A nanobody against a bacterial antibiotic biosynthesis monooxygenase

The target was a bacterial antibiotic biosynthesis monooxygenase.

Target sequence: MSLKVLIKRKVPPAMRDEIMNLIKELRSRATVQTGYITGETLQRLDEPDEFLVISSWQNLDDWNKWMNSAIRTEIRQRIEILAGAKESYEVYYHPGPASATLSGFKGWEGG

Starting nanobody, numbered sequentially along the chain: QVQLVETGGGSVQAGDSLTLSCAASERIFSLYAIGWYRQVPGKEREPVAALVPSKDYTNYADSVEGRFTISRDNAKNTMYLRMSSLKPEDTAVYYCAADPLSDPRSVYTYWGQGTQVTVSS

The predicted pose of the binder on its target:
């Protein structure tokens, strides 16, 4: 069951270049992780210091391995001290009927 | 290589003030962002305040803004966190950290060993 992960971050103008470089480093490392599908970075229109990262992952286990990895944790902490705020995130999956298992998509139910 | 040593922790009563110090082993002001984190046992470290001297920039977590003040003494290569109007929820181990500004691929943020602050109600 694929997931969307929405990560919100404060990116103050004074530290924008530094924080954006760290966000790019996070993305670069995420793209080679098992289960990574895609990602994009967006800036909020009415609050331009707020950034949103939307990423897609094949399953919750693969997201949790990345989320809890030492390298992600280190880069996240570097971003947070420059921003003066912790990241927040929410995890979503498509609302689905009982047919979440597809013939070509058999990850956690069988193979 | 940057070494950081925190001092000034201790036990105080709610409403008291306390000043923490972070002494660095080498000049850090043109190359690093310097900050304070705190950690309650069983929880992740959270940012408290940061100082980027090269950009004349400071920040504070919402939970401490207006009560805590970060400052520096260039001659002593030391950063300070003045904590006033302390609350029991400020009880934590406080860590000083130094992060290179210009190298996102750097392997380190440098961390001190931490100093305990305990605020009794």
């Amino acid at each position: 069951m694929s997931l969307k992960v929405l990560i919100k971050r404060k990116v103050p103008p004074a530290m924008r270049d530094e924080i954006m470089n760290l966000i790019k480093e996070l993305r670069s490392r995420a793209t080679v992780q098992t289960g990574y599908i895609t990602g994009e970075t967006l800036q909020r229109l009415d609050e331009p210091d707020e950034f949103l990262v939307i990423s897609s992952w094949q399953n919750l286990d693969d997201w949790n391995k990345w989320m809890n990895s030492a390298i992600r944790t280190e880069i996240r902490q570097r971003i947070e001290i420059l921003a003066g705020a912790k990241e927040s995130y929410e995890v979503y999956y498509h609302p689905g009927p009982a047919s979440a298992t597809l013939s070509g998509f058999k990850g956690w139910e069988g193979g | 290589q940057v070494q950081l040593v925190e001092t000034g922790g201790g036990s105080v009563q709610a409403g008291d003030s306390l000043t923490l110090s972070c002494a660095a082993s080498e000049r850090i002001f043109s190359l690093y962002a310097i900050g304070w984190y705190r950690q309650v046992p069983g929880k992740e470290r959270e940012p408290v305040a940061a100082l980027v001297p090269s950009k004349d920039y400071t920040n504070y977590a919402d939970s401490v803004e207006g009560r805590f003040t970060i400052s520096r003494d260039n001659a002593k290569n030391t950063m300070y966190l003045r904590m006033s109007s302390l609350k029991p929820e400020d009880t934590a181990v406080y860590y000083c950290a130094a992060d290179p500004l210009s190298d996102p691929r750097s392997v380190y943020t440098y961390w001190g060993q931490g100093t305990q602050v305990t605020v009794s109600s």

All structures and changes in binding were computed predictions, not laboratory measurements.

The first design combined Gly35Glu/Asp99Gly. In the binder's CDR1, Gly35 had grazed target Ile81, while Asp99 in CDR3 had formed a salt bridge with target Arg78. The pair ranked far worse than the starting nanobody, which remained the baseline. No reliable binding arrangement emerged. Burying a glutamate beside a hydrophobic isoleucine may have been costly, although the two replacements were not separated.

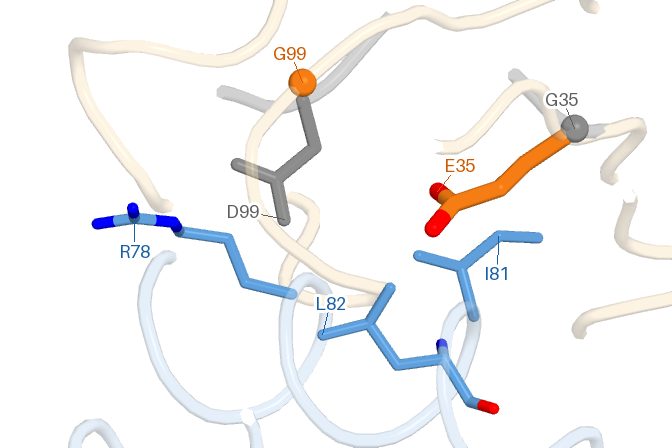
Gly35Glu/Asp99Gly overlaid on the baseline pose near target Arg78, Ile81 and Leu82, with old side chains gray, new ones orange and target residues blue. Here and below, any dashes link polar atoms that lie close in one sampled model; only those that persist from model to model count as bonds in the text.

Arg105Pro/Ser106Arg changed neighboring CDR3 residues. Arg105 had rested against target Glu25, and the backbone of Ser106 had hydrogen-bonded to target Arg78. Predicted affinity was far lower, and the binder could not be placed with confidence. Proline may have distorted the loop, or the new arginine may have been repelled by Arg78.

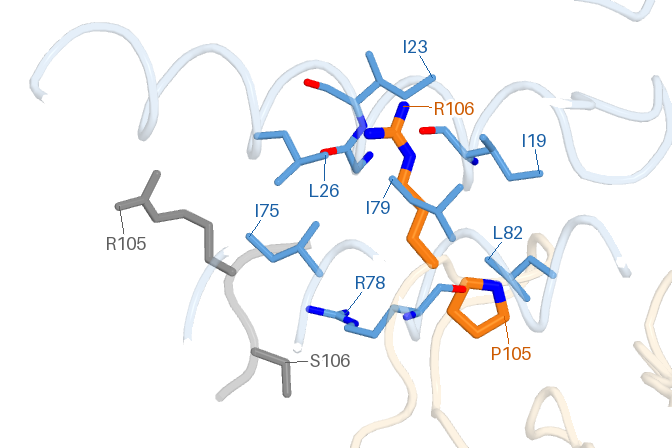
Arg105Pro/Ser106Arg superimposed on the baseline pose, with target residues including Leu22, Leu26 and Arg78.

Further along CDR3 came Tyr108Ser/Thr109Ile. Both original residues had lightly touched target Glu74, and Thr109 had also brushed target Arg78. This design ranked better and became the baseline. Ile109 lay against Arg78, while Ser108 stayed peripheral. Binder Asp99 lost its packing with Arg78, and binder Asp103 its backbone hydrogen bond to it. Isoleucine plausibly suited the arginine's hydrocarbon stem, but either replacement could have contributed.

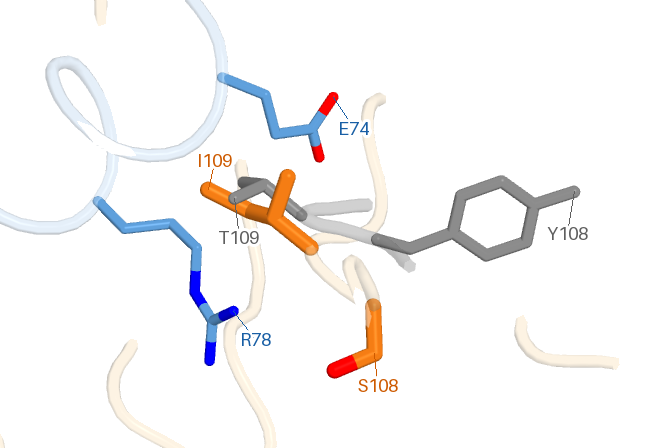
Tyr108Ser/Thr109Ile beside target Glu74 and Arg78.

Val52Trp/Ile109Asp replaced a CDR2 valine that had contacted target Met15, along with the new isoleucine against target Arg78. It ranked far worse, yielding no dependable complex. Tryptophan may have been too large for the space beside Met15, and aspartate, despite complementing the arginine's charge, offered little nonpolar surface.

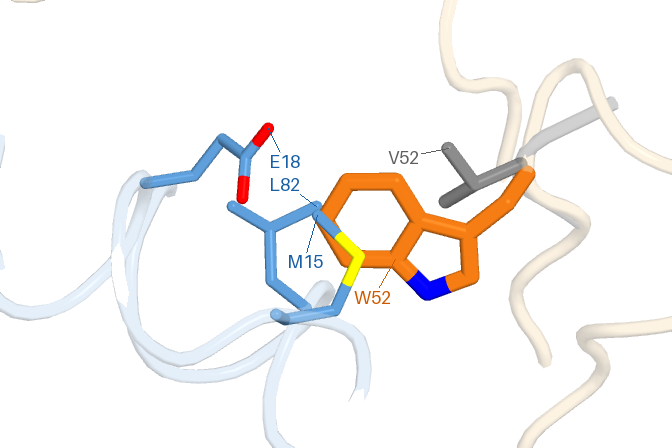
Val52Trp laid over the baseline pose near target Met15, Glu18 and Leu82.

Tyr57Phe/Asn59Ala removed polar groups from CDR2. Tyr57 had lain against target Pro12, Ala14 and Met15 and hydrogen-bonded to the backbone of Leu82. Asn59 had bonded to the target backbone at Ile81 and Leu82 and touched Gly84. Predicted affinity was much lower, with the binding geometry unresolved. Neither new side chain could form hydrogen bonds, suggesting that this grip on the end of a target helix mattered.

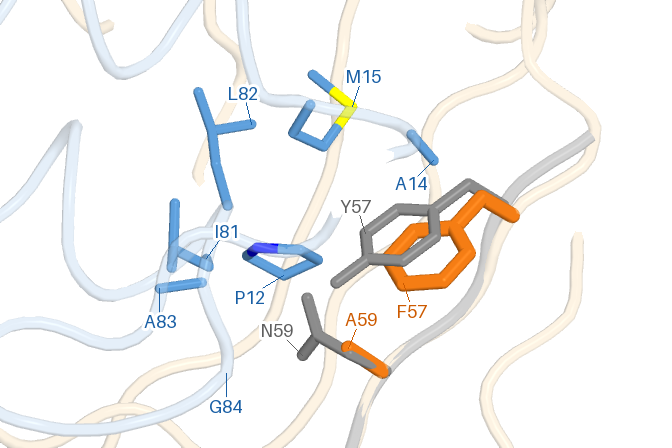
Tyr57Phe/Asn59Ala overlaid on the baseline pose, with target residues including Met15, Ile81 and Leu82.

Val107Pro altered a CDR3 residue that had leaned on target Glu74. The ranking was about the same, and the baseline was kept. Proline made no persistent target contact, and framework Pro47 exchanged contact with target Ile81 for Ala85. The valine side chain apparently contributed little.

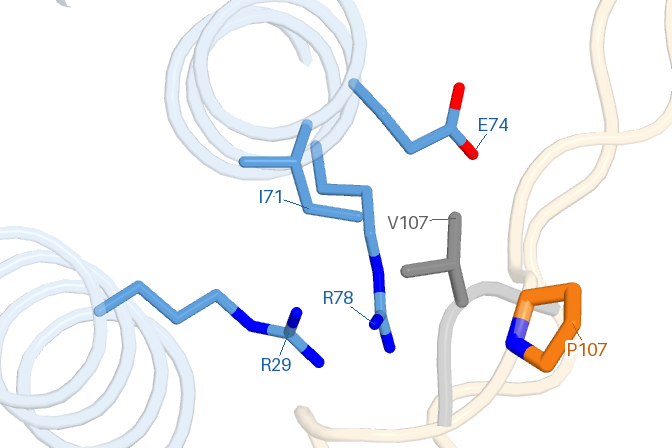
Val107Pro with target Arg29, Ile71, Glu74 and Arg78.

In Ala50Lys/Ile109Thr, the CDR2 alanine had sat against target Ile81 and the CDR3 isoleucine against target Arg78. The design ranked far worse and gave no trustworthy pose. Since the starting nanobody had accommodated Thr109, the likelier cause was the long, charged lysine in a tight hydrophobic space.

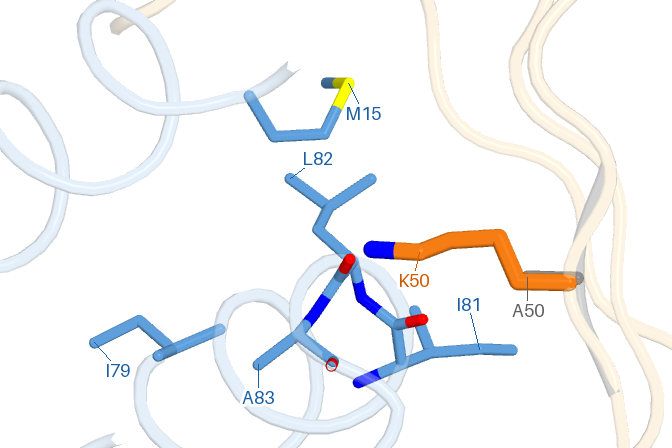
Ala50Lys superimposed on the baseline pose, with target residues including Met15, Ile81 and Leu82.

Val107Leu returned to the binder valine beside target Glu74. Predicted affinity was essentially unchanged, so valine stayed. Leucine preserved the contact that proline had lost, and their similar outcomes suggested a tolerant position.

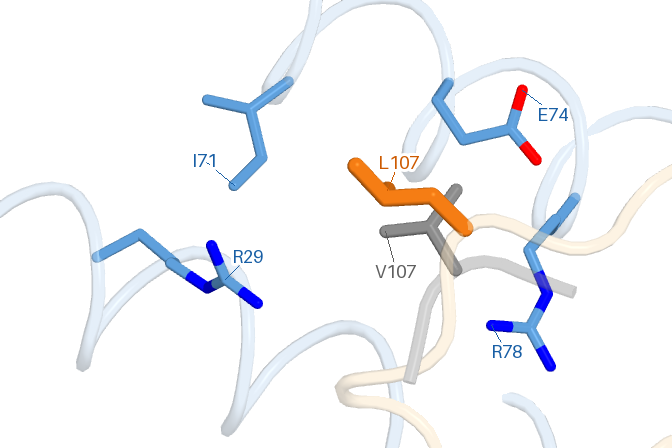
Val107Leu with target Arg29, Ile71, Glu74 and Arg78.

Gly35Met/Tyr57Glu replaced the glycine near target Ile81 and the tyrosine spanning target Pro12, Ala14, Met15 and Leu82. Predicted affinity fell far below the baseline, and no convincing complex formed. Methionine may have crowded Ile81, while glutamate lacked both the aromatic ring and a hydroxyl to donate to a backbone carbonyl.

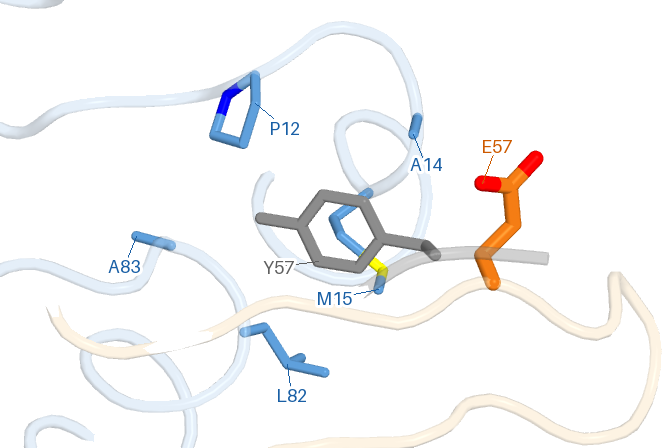
Tyr57Glu near target Pro12, Ala14, Met15, Leu82 and Ala83.

Next came Leu101Pro/Ser102Asp in CDR3, where Leu101 had nestled against target Leu82 and Ser102 had skimmed target Arg78. The pair ranked much worse. Its pose was uncertain, leaving no contacts to explain the result, though a rigid proline next to a new charge could have reshaped the loop.

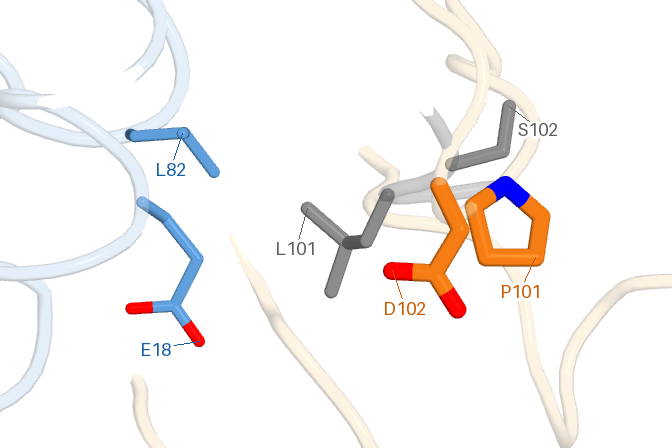
Leu101Pro/Ser102Asp with target Glu18 and Leu82.

Leu101Ser/Arg105Pro replaced the same leucine together with Arg105, which had touched target Glu25 and used its backbone to hydrogen-bond to target Arg29. Predicted affinity was far lower. Neither new residue held a lasting contact, and other parts of the interface shifted, with binder Asn59 losing its bond to target Ile81 and binder Tyr37 gaining one. Both designs containing Pro105 had fared poorly, consistent with an unfavorable backbone constraint, although neither isolated it.

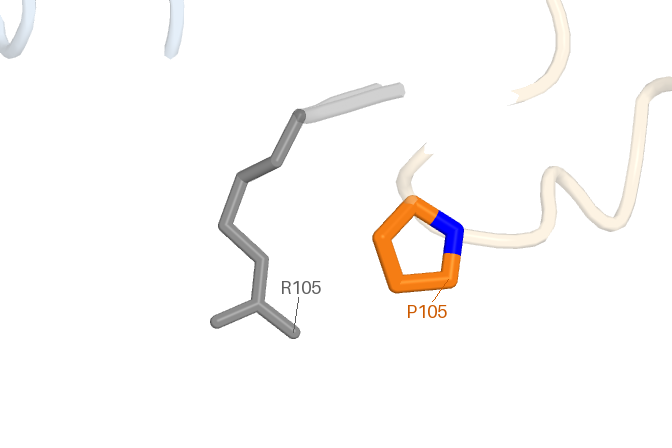
Arg105Pro with the old binder laid over the new pose and no target residue near enough to draw.

Ile109Val shortened the binder side chain lying against target Arg78. It ranked about level with the baseline and was not carried forward. Valine kept that contact, although framework Trp111 lost its contact with target Gln77. A smaller branched hydrophobic residue seemed sufficient.

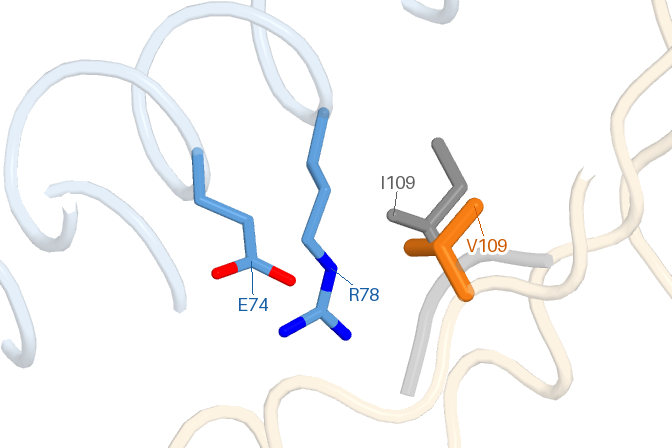
Ile109Val beside target Glu74 and Arg78.

Tyr57Ser/Pro104Phe replaced the tyrosine between target Met15 and Leu82 and a CDR3 proline that had rested on target Asn21, Leu22 and Glu25. The ranking was far worse, with no reliable placement of the binder. Serine was probably too short to reproduce the tyrosine's contacts, and phenylalanine may have crowded the target helix.

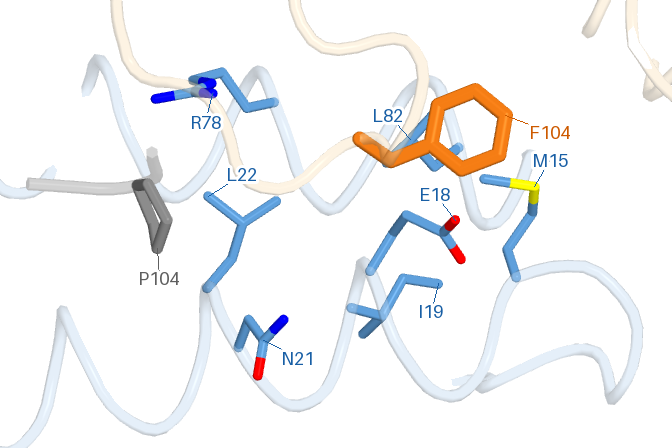
Pro104Phe overlaid on the baseline pose, with target residues including Asn21, Leu22 and Arg78.

Pro104Ala/Arg105Gly trimmed CDR3 residues that between them had contacted target Asn21, Leu22, Glu25 and Arg29. Predicted affinity hardly changed, and the baseline stood. Ala104 only grazed target Arg78, and Gly105 brushed Glu25 and Arg29. The original side chains therefore appeared dispensable despite their contacts.

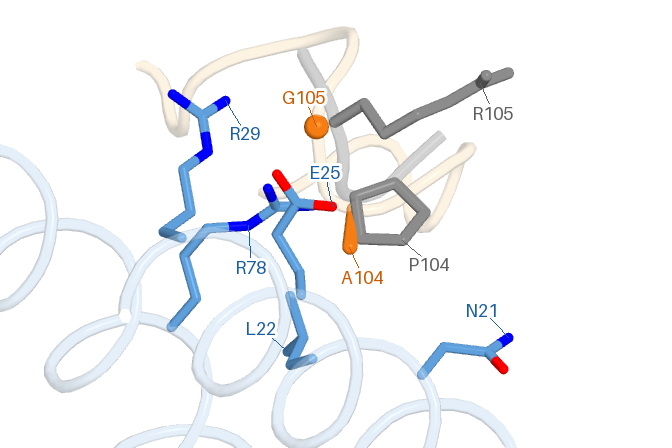
Pro104Ala/Arg105Gly with target Asn21, Leu22, Glu25, Arg29 and Arg78.

Lys55Leu/Pro104Lys changed that proline again, along with a CDR2 lysine that had lain along target Met15 and formed a salt bridge with target Glu18. This design ranked far worse. Leu55 kept the Met15 contact without the salt bridge, Lys104 found no stable partner, and binder Arg105 lost contact with target Glu25. The missing charge pair, a poorly accommodated lysine, or both could have been responsible.

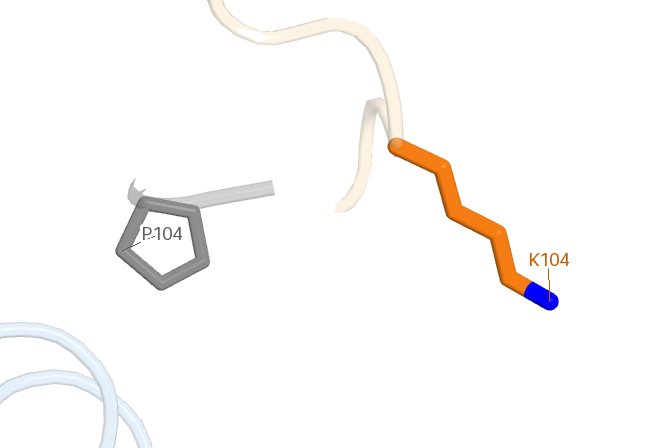
Pro104Lys with the old binder superimposed on the new pose and no target residue within drawing range.

Asp99Ala/Arg105Ser removed charges from CDR3. Asp99 had formed the salt bridge with target Arg78, and Arg105 had contacted target Glu25 and Arg29. Predicted affinity was higher, making this the new baseline. Ala99 only brushed target Arg78 and Ile81, and Ser105 retained the backbone bond to Arg29. The backbones of binder Pro100 and Ser102 gained hydrogen bonds to Arg78, and framework Tyr37 gained one to Ile81, while binder Leu101 lost contact with target Leu82. The loop may have settled more favorably around Arg78, though neither replacement could be credited alone.

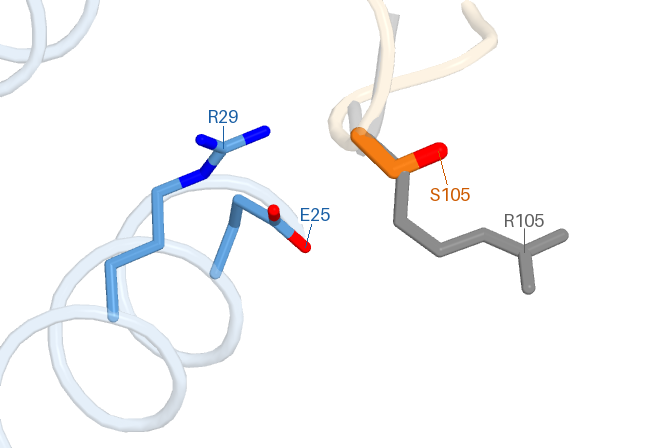
Arg105Ser near target Glu25 and Arg29.

Ala33Trp enlarged a CDR1 residue that had scarcely reached target Leu82. The design ranked better and was adopted as the baseline. Tryptophan covered target Ile81 and Leu82. Binder Pro47 regained contact with Ile81, and binder Leu101 met target Glu18 and Leu82, although Tyr37's bond to Ile81 and contacts from Pro47 and Asn59 to target Lys86 and Gly84 were lost. The gain belonged to this single replacement, probably because its ring filled vacant space over a hydrophobic patch.

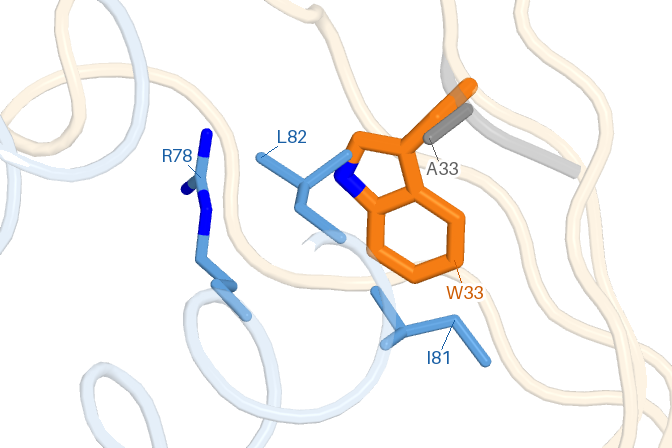
Ala33Trp with target Arg78, Ile81 and Leu82.

Asn59Glu/Val107Ile replaced the asparagine bonded to the target backbone at Ile81 and Leu82, and the valine whose own backbone now bonded to target Arg78. Predicted affinity was far lower, and no credible pose emerged. Because position 107 had tolerated proline and leucine, glutamate was the likelier cause, as its carboxylate could not donate hydrogen bonds to backbone carbonyls.

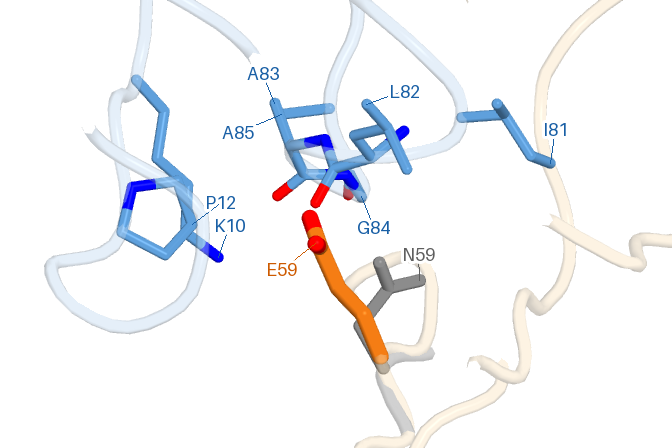
Asn59Glu laid over the baseline pose, with target residues including Ile81, Leu82 and Gly84.

The best design overall carried Ala33Trp/Asp99Ala/Arg105Ser/Tyr108Ser/Thr109Ile. It ranked far better than the starting nanobody and had a confidently predicted interface.

Final sequence: QVQLVETGGGSVQAGDSLTLSCAASERIFSLYWIGWYRQVPGKEREPVAALVPSKDYTNYADSVEGRFTISRDNAKNTMYLRMSSLKPEDTAVYYCAAAPLSDPSSVSIYWGQGTQVTVSS

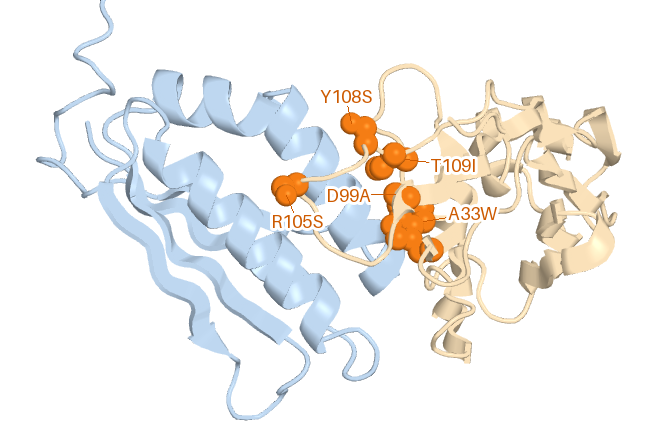
The whole final complex, with the target pale blue, the binder pale orange and side chains that differ from the start as orange spheres.

The predictions favored a binder that covered target Ile81 and Leu82 with nonpolar surface, using a large aromatic residue at position 33 alongside Tyr37, Pro47, a small Ala50 and Leu101. They also favored keeping Tyr57 and Asn59 as hydrogen-bond donors to the target backbone there, with binder Val52 and Lys55 beside target Met15. Salt bridges from binder Lys55 and Glu44 to target Glu18 and Arg76 flanked this core. Target Arg78 was best met by CDR3 backbone hydrogen bonds and a branched hydrophobic side chain at binder position 109, with no need for an acid at 99.

Binder position 107 was permissive, and 104 and 105 accepted small residues. The disfavored changes all came in pairs, so individual blame remained an inference. With that caution, the predictions argued against bulk or charge at binder positions 35, 50 and 52, large residues at 104, proline at 101 or 105, an acid at 109, and the loss of Tyr57 or Asn59.